# Mutating a nanobody against a Rieske (2Fe-2S) protein

The nanobody covered a loop-rich surface of the Rieske (2Fe-2S) protein, where a pair of leucines lay near polar and charged residues, bordered by short stretches of helix and strand.

Target sequence: MFMRFFFPRALFEPSTICDLGPPSDYLLGVSDRFKQKCRIYVVREPTRIFAIFAKCTHLGCTPDWKPSENKFKCPCHGSGYTPEGINFEGPAPRPMDRAHIEIDSSGRMIADTSRLYSWYKSQGGKDEFEEPGAYIQV

Starting nanobody: QVQLVEYGGGSVQAGGYLRLSCVASGSVSSIIDRGWYRQAPGKERELVASITSSGSTYYADSVKGRFTISRDNAKNTVYLQMNSLKPEDTAVYYCAADARGSSSGLYWGQGTQVTVSS

Predicted structure:
Amino acid sequence: MFMRFFFPRALFEPSTICDLGPPSDYLLGVSDRFKQKCRIYVVREPTRIFAIFAKCTHLGCTPDWKPSENKFKCPCHGSGYTPEGINFEGPAPRPMDRAHIEIDSSGRMIADTSRLYSWYKSQGGKDEFEEPGAYIQV
Amino acid sequence: QVQLVEYGGGSVQAGGYLRLSCVASGSVSSIIDRGWYRQAPGKERELVASITSSGSTYYADSVKGRFTISRDNAKNTVYLQMNSLKPEDTAVYYCAADARGSSSGLYWGQGTQVTVSS
Repeated sequence: MFMRFFFPRALFEPSTICDLGPPSDYLLGVSDRFKQKCRIYVVREPTRIFAIFAKCTHLGCTPDWKPSENKFKCPCHGSGYTPEGINFEGPAPRPMDRAHIEIDSSGRMIADTSRLYSWYKSQGGKDEFEEPGAYIQV
Repeated sequence: QVQLVEYGGGSVQAGGYLRLSCVASGSVSSIIDRGWYRQAPGKERELVASITSSGSTYYADSVKGRFTISRDNAKNTVYLQMNSLKPEDTAVYYCAADARGSSSGLYWGQGTQVTVSS
């Protein structure tokens, strides 16, 4: 078997692209529908939708959405995040990142977890959550 | 699996009121957020009102101030109080629920007709 290098392994890598369906599929609040498949939470607000990349900014555990407590809670070291993914308790140093999100030609929301938007607020960093691609206007 | 059934639709004169209810059954412990959509003939289905598990609410601009969503978790029921009804509110109203861990999208009821006569 001489030419295994001619079959690029990238064809077998997990996709960073996630088809979220149309905005009309989402109620106000946090949806965990794509947590396992794409490692994202989809958040609908009155005027926008965004995708939180579900990686704790402390050491990279996956925070759980706790609807009755209205917060994300990281199981590893107890970091807490608001429904918007903003850190408010525990060791996490900054908000969870948000994945790129856009509407395709069919009206479906497409997230791309290879393109993240970050906010390093405690270090005076730019708030990327307001940039084009960090949310869908609804 | 979650099943949703709407109640309370009907015909009413403009300026009147109706109260819709939506009862959930099946795997109800998985339900998180609830909402009401409507679809008028020839139009796309639109979100009318939404309520989170923590009680936060959203209303479409066309119904704000006239409609009130509420929930009774002990009865697995969500309500839509519709006051000051207008002919433009005529539509099929669908309740919807989001559920923890569901990969198939929202659960939907069968719909209930609301008709507002001028």

All structures and effects described here were computed from predicted complexes, and none was measured. Each step mutated the baseline, meaning the best design up to that point. Numbering runs sequentially along each chain rather than by an antibody scheme, and residues belong to the binder unless assigned to the target.

## CDR2 and CDR3 along the target's loops

Step 1 combined T57D in CDR2 with G105D in CDR3. T57 had only grazed target L28, and G105 target R33. The pair sharply lowered predicted affinity and was dropped. No reliable binding pose emerged, possibly because the added carboxylates were costly to bring against the target, or because position 105 needed glycine's flexibility.

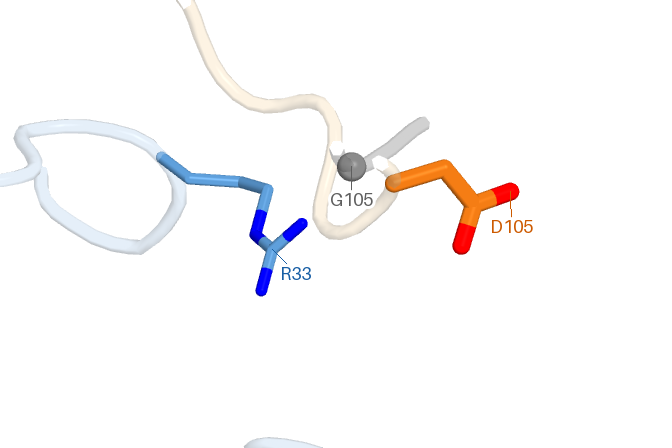
G105D overlaid on the earlier pose near target R33, with the old residue gray, the new one orange and the target's residues blue. Throughout, dashed lines are the polar contacts of just the one model drawn; a bond that most other predictions lack is treated as absent in the text.

Step 2 made D98E and R100Y in CDR3, where D98 had lightly touched target L27 and S31, and R100 had rested on target P67. According to the model, the pair probably boosted affinity, and it entered the baseline. E98 formed a hydrogen bond with target S31 and a salt bridge with target R33, despite nearing the like-charged target D32. Y100 packed against target V30, D32, W65 and P67 and hydrogen-bonded to the target V30 backbone. Glutamate's longer reach, the broad aromatic ring or both may have outweighed the contacts lost between S53 and target P67 and between S54 and target N70.

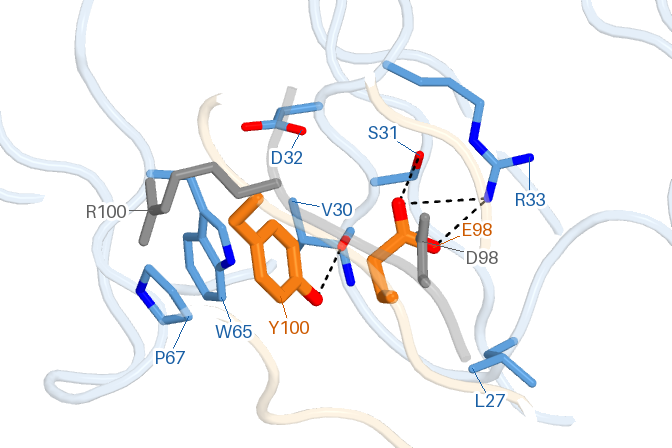
D98E and R100Y with target V30, S31, D32, R33, W65 and P67.

Step 3 introduced Y58M and S103P. Y58 had packed against target L28, while S103 had no lasting contact. The nanobody was predicted to stick more tightly, and both mutations were carried forward. M58 lay against target L28, R44 and P46, and P103 just brushed target R33. Flexible methionine may have fitted that patch better, or proline may have steadied CDR3.

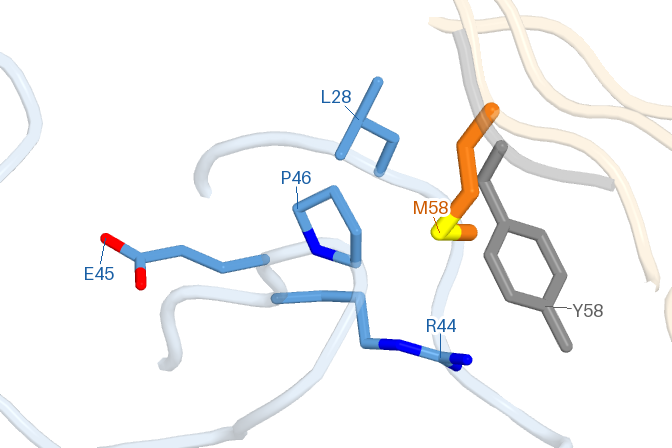
Y58M with target L28, R44, E45 and P46.

Step 4 tested E98L and Y100R. E98 had bonded to target S31 and R33, and Y100 in this baseline lay against target D32 and W65. Modelled binding suffered badly, so the baseline stood. The variant could not be placed with confidence. Leucine can form neither of glutamate's polar bonds, a plausible cause, although it was not tested alone.

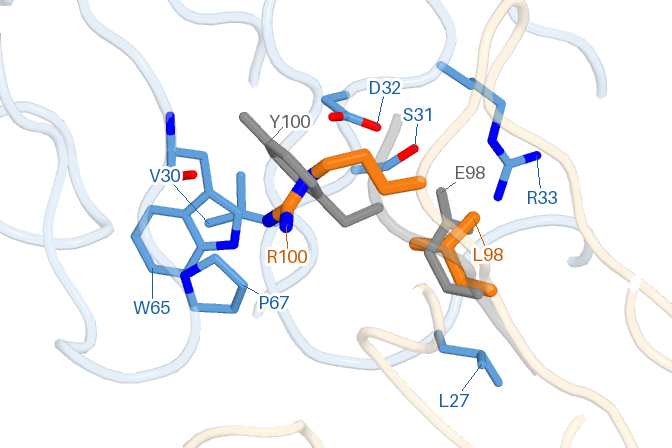
E98L and Y100R overlaid on the earlier pose, with target S31, D32, R33, W65 and P67.

Step 5 paired T52N with G105W. T52 had packed against target L28, and G105 had skimmed target R33. The computed effect was strongly detrimental, and neither was kept. No dependable pose remained. Asparagine may have been too polar a partner for leucine, or tryptophan may have distorted CDR3.

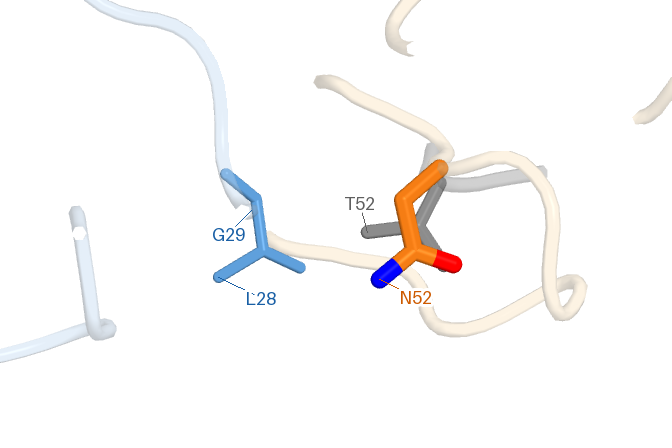
T52N overlaid on the earlier pose, with target L28 and G29.

Step 6 made A96S and S102T. A96 had made marginal contact with target L27, and S102 with target D32 and R33. Predicted affinity decreased steeply as a result, and the pair was discarded. The complex was left uncertain, and such faint original contacts did not explain so large a loss.

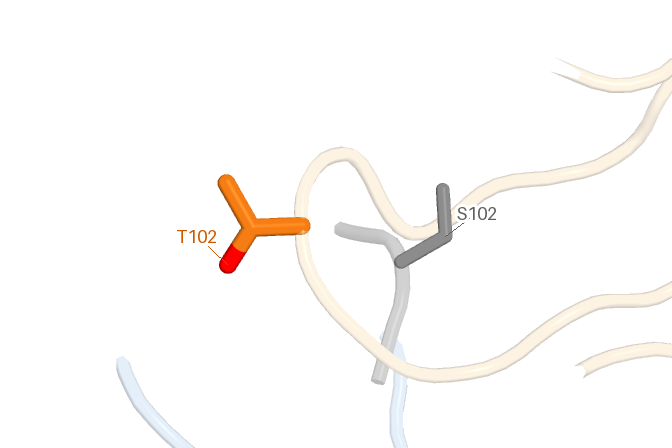
S102T overlaid on the earlier pose, with no target residue close enough to draw.

Step 7 restored two starting residues through M58Y and Y100R. M58 had touched target L28, R44 and P46, and Y100 target D32 and W65. The pair left predicted affinity about unchanged, and the baseline was retained. Y58 kept target L28 and P46, while R100 hydrogen-bonded to the target W65 backbone near the like-charged target K66. This tolerance of arginine pointed to E98L as the likelier problem in step 4.

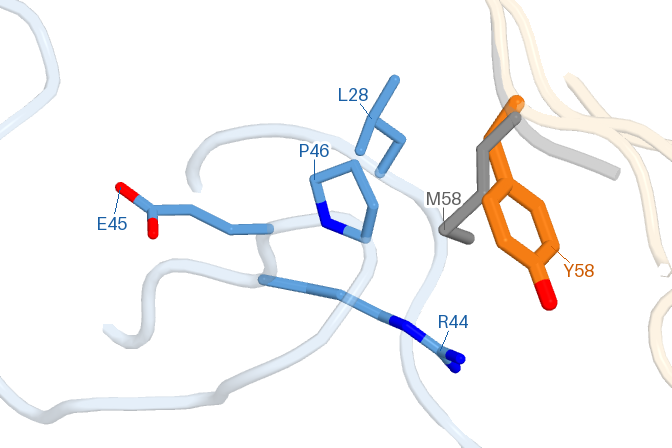
M58Y with target L28, R44, E45 and P46.

## Around the target's leucine pair

Step 8 changed CDR1 with D33M and G35L. D33 had packed against target L27, which G35 scarcely reached. In the model, the pair probably lowered affinity by a wide margin, and it was dropped. No convincing pose was found. Although both new residues were hydrophobic, leucine in place of glycine may have filled space that target L27 needed.

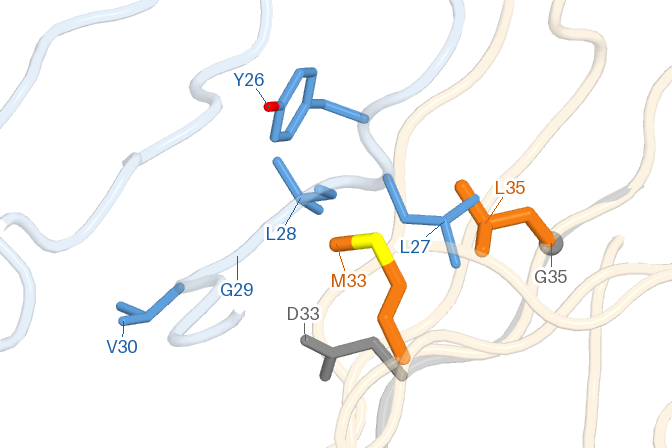
D33M and G35L overlaid on the earlier pose, with target Y26 through V30.

Step 9 combined S50N and M58K. S50 had both touched target L28 and hydrogen-bonded to its backbone, and M58 had spanned target L28, R44 and P46. Put simply, the variant was expected to stick far less tightly, and it was set aside. Its placement was unresolved. Asparagine may have been too long to preserve the hydrogen bond, and lysine may have been repelled by target R44.

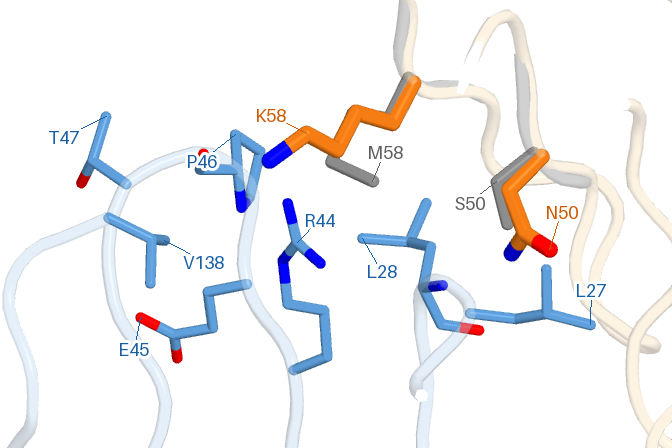
S50N and M58K overlaid on the earlier pose, with target L27, L28, R44 and P46.

## The CDR3 tip and the CDR1 and CDR2 contacts

Step 10 made A99L and Y100R. A99 had grazed target D32, and Y100 had lain against target D32 and W65. Predicted binding improved, and both mutations joined the baseline. L99 still only grazed target D32, while R100 rested on target P67. These contacts did not account for the gain, though leucine may have influenced the shape of the loop.

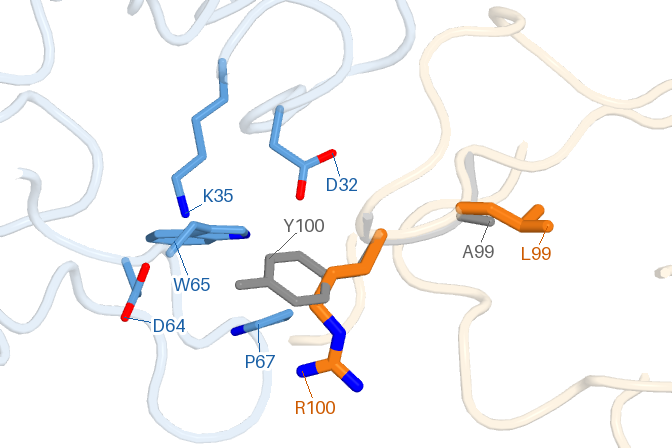
A99L and Y100R with target D32, K35, D64, W65 and P67.

Step 11 introduced T52S and G101S. T52 had contacted target L28, and the G101 backbone had hydrogen-bonded to target D32. The effect on modelled binding was severely detrimental, leaving the baseline in place. No pose was trustworthy. Losing threonine's methyl group may have loosened the packing, or serine may have disfavored a backbone shape open to glycine.

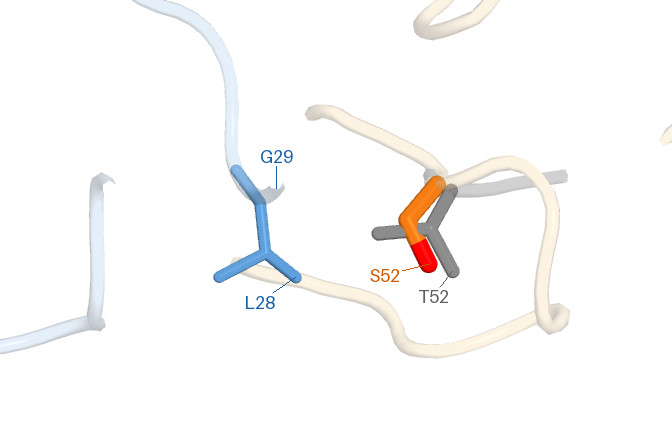
T52S overlaid on the earlier pose, with target L28 and G29.

Step 12 tested T52G and L99W, replacing the threonine against target L28 and the leucine at the fringe of target D32. Computed affinity fell greatly, and neither was retained. The variant had no well-defined pose. As with the other replacements of T52, lost packing was a possible cause, but the bulk of tryptophan could also have been responsible.

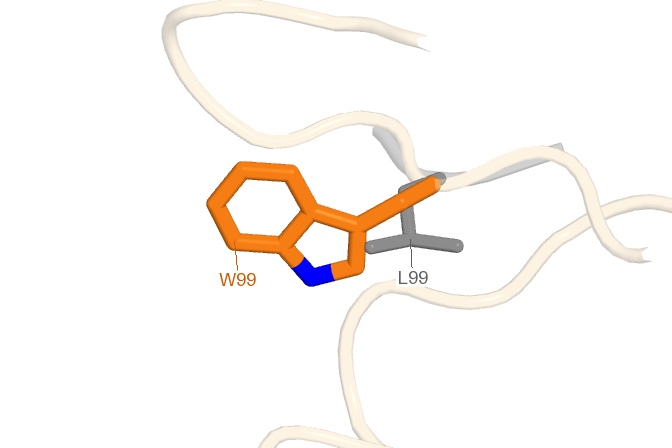
L99W overlaid on the earlier pose, with no target residue near enough to show.

Step 13 paired D33Q with R100Y. D33 had rested on target L27, and R100 on target P67. Together they kept predicted affinity roughly level, so the baseline stayed. Q33 touched target L27 and G29 and hydrogen-bonded to the target V30 backbone. Y100 covered target D32, W65 and P67 and bonded to the target W65 backbone. The new hydrogen bonds may have merely repaid the cost of displacing water.

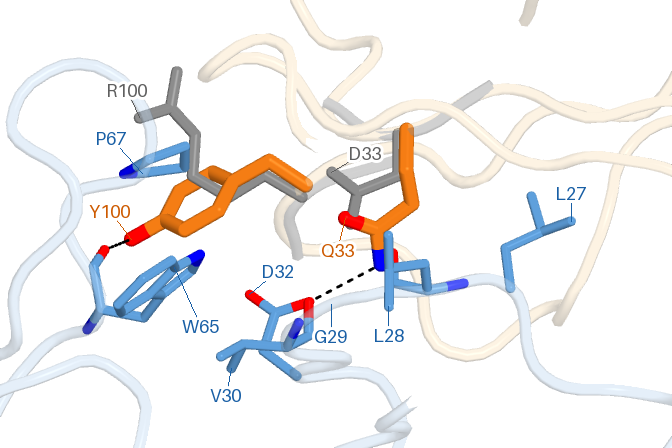
D33Q and R100Y with target L27, G29, V30, D32, W65 and P67.

Step 14 made M58Y and S102Y. M58 had packed against target L28, R44 and P46, while S102 had brushed target D32 and R33. The model indicated a probable large drop in affinity, and the pair was rejected. No reliable complex was obtained. Since earlier designs had accommodated Y58, the large ring at position 102 was the stronger suspect.

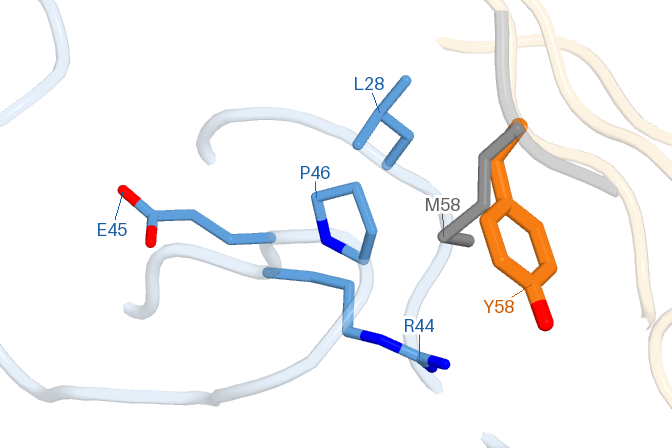
M58Y overlaid on the earlier pose, with target L28, R44, E45 and P46.

## Side chains facing target L27 and L28

Step 15 combined S50W and M58T. S50 had bonded to the target L28 backbone, and M58 had reached from that leucine to target R44 and P46. The nanobody was predicted to hold on much less tightly, and the baseline was kept. The pose was indeterminate. Tryptophan probably crowded a site suited to serine, and threonine may have been too short to replace methionine.

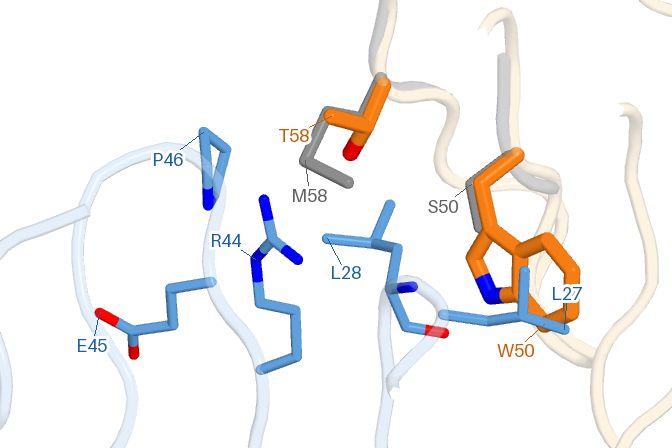
S50W and M58T overlaid on the earlier pose, with target L27, L28, R44 and P46.

Step 16 introduced A96V and L106I. A96 had lightly touched target L27, and L106 had packed against target D25 and L27. Predicted binding suffered heavily, and neither was adopted. The nanobody took a different pose, with V96 on target P46 and I106 on target E45 and P46. Both new side chains branch close to the backbone, which may have spoiled the fit around target L27.

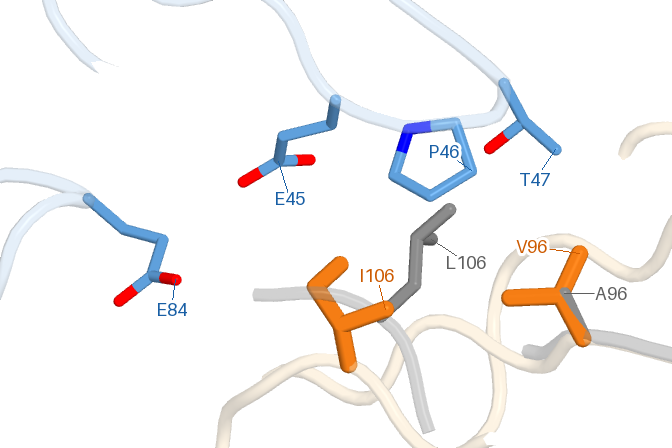
A96V and L106I with the old binder overlaid on the new pose, beside target E45, P46, T47 and E84.

## The interface as a whole

The best design came from step 10 and was predicted to bind far better than the starting nanobody, with a confidently modelled interface. It carried Y58M, D98E, A99L and S103P, while position 100 had returned to arginine.

Final sequence: QVQLVEYGGGSVQAGGYLRLSCVASGSVSSIIDRGWYRQAPGKERELVASITSSGSTMYADSVKGRFTISRDNAKNTVYLQMNSLKPEDTAVYYCAAELRGSPSGLYWGQGTQVTVSS

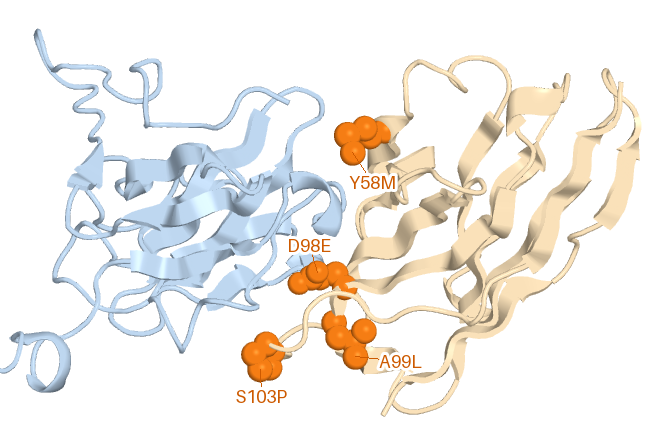
The final complex, with the target pale blue, the binder pale orange and side chains that differ from the start as orange spheres.

The predictions favored a close fit around the target's leucine pair. D33, Y37 and L106 met target L27, with Y37 also bonding to the target S24 backbone. Target L28 was best served by a small hydrogen-bonding serine at 50, threonine at 52 and a sizeable uncharged residue such as methionine at 58. In CDR3, they favored glutamate at 98 to reach target S31 and R33, and glycine at 101 with its backbone bond to target D32. L99 and P103 accompanied gains but made little contact. I32, S53 and R100 engaged target P67, and position 100 accepted either arginine or tyrosine.

Because mutations came in pairs, the individual cautions remained inferences. The predictions argued against enlarging G35, S50, A96, G101, S102 or G105, replacing T52, altering the branching of L106, placing a short or positive side chain at 58, or making position 98 hydrophobic.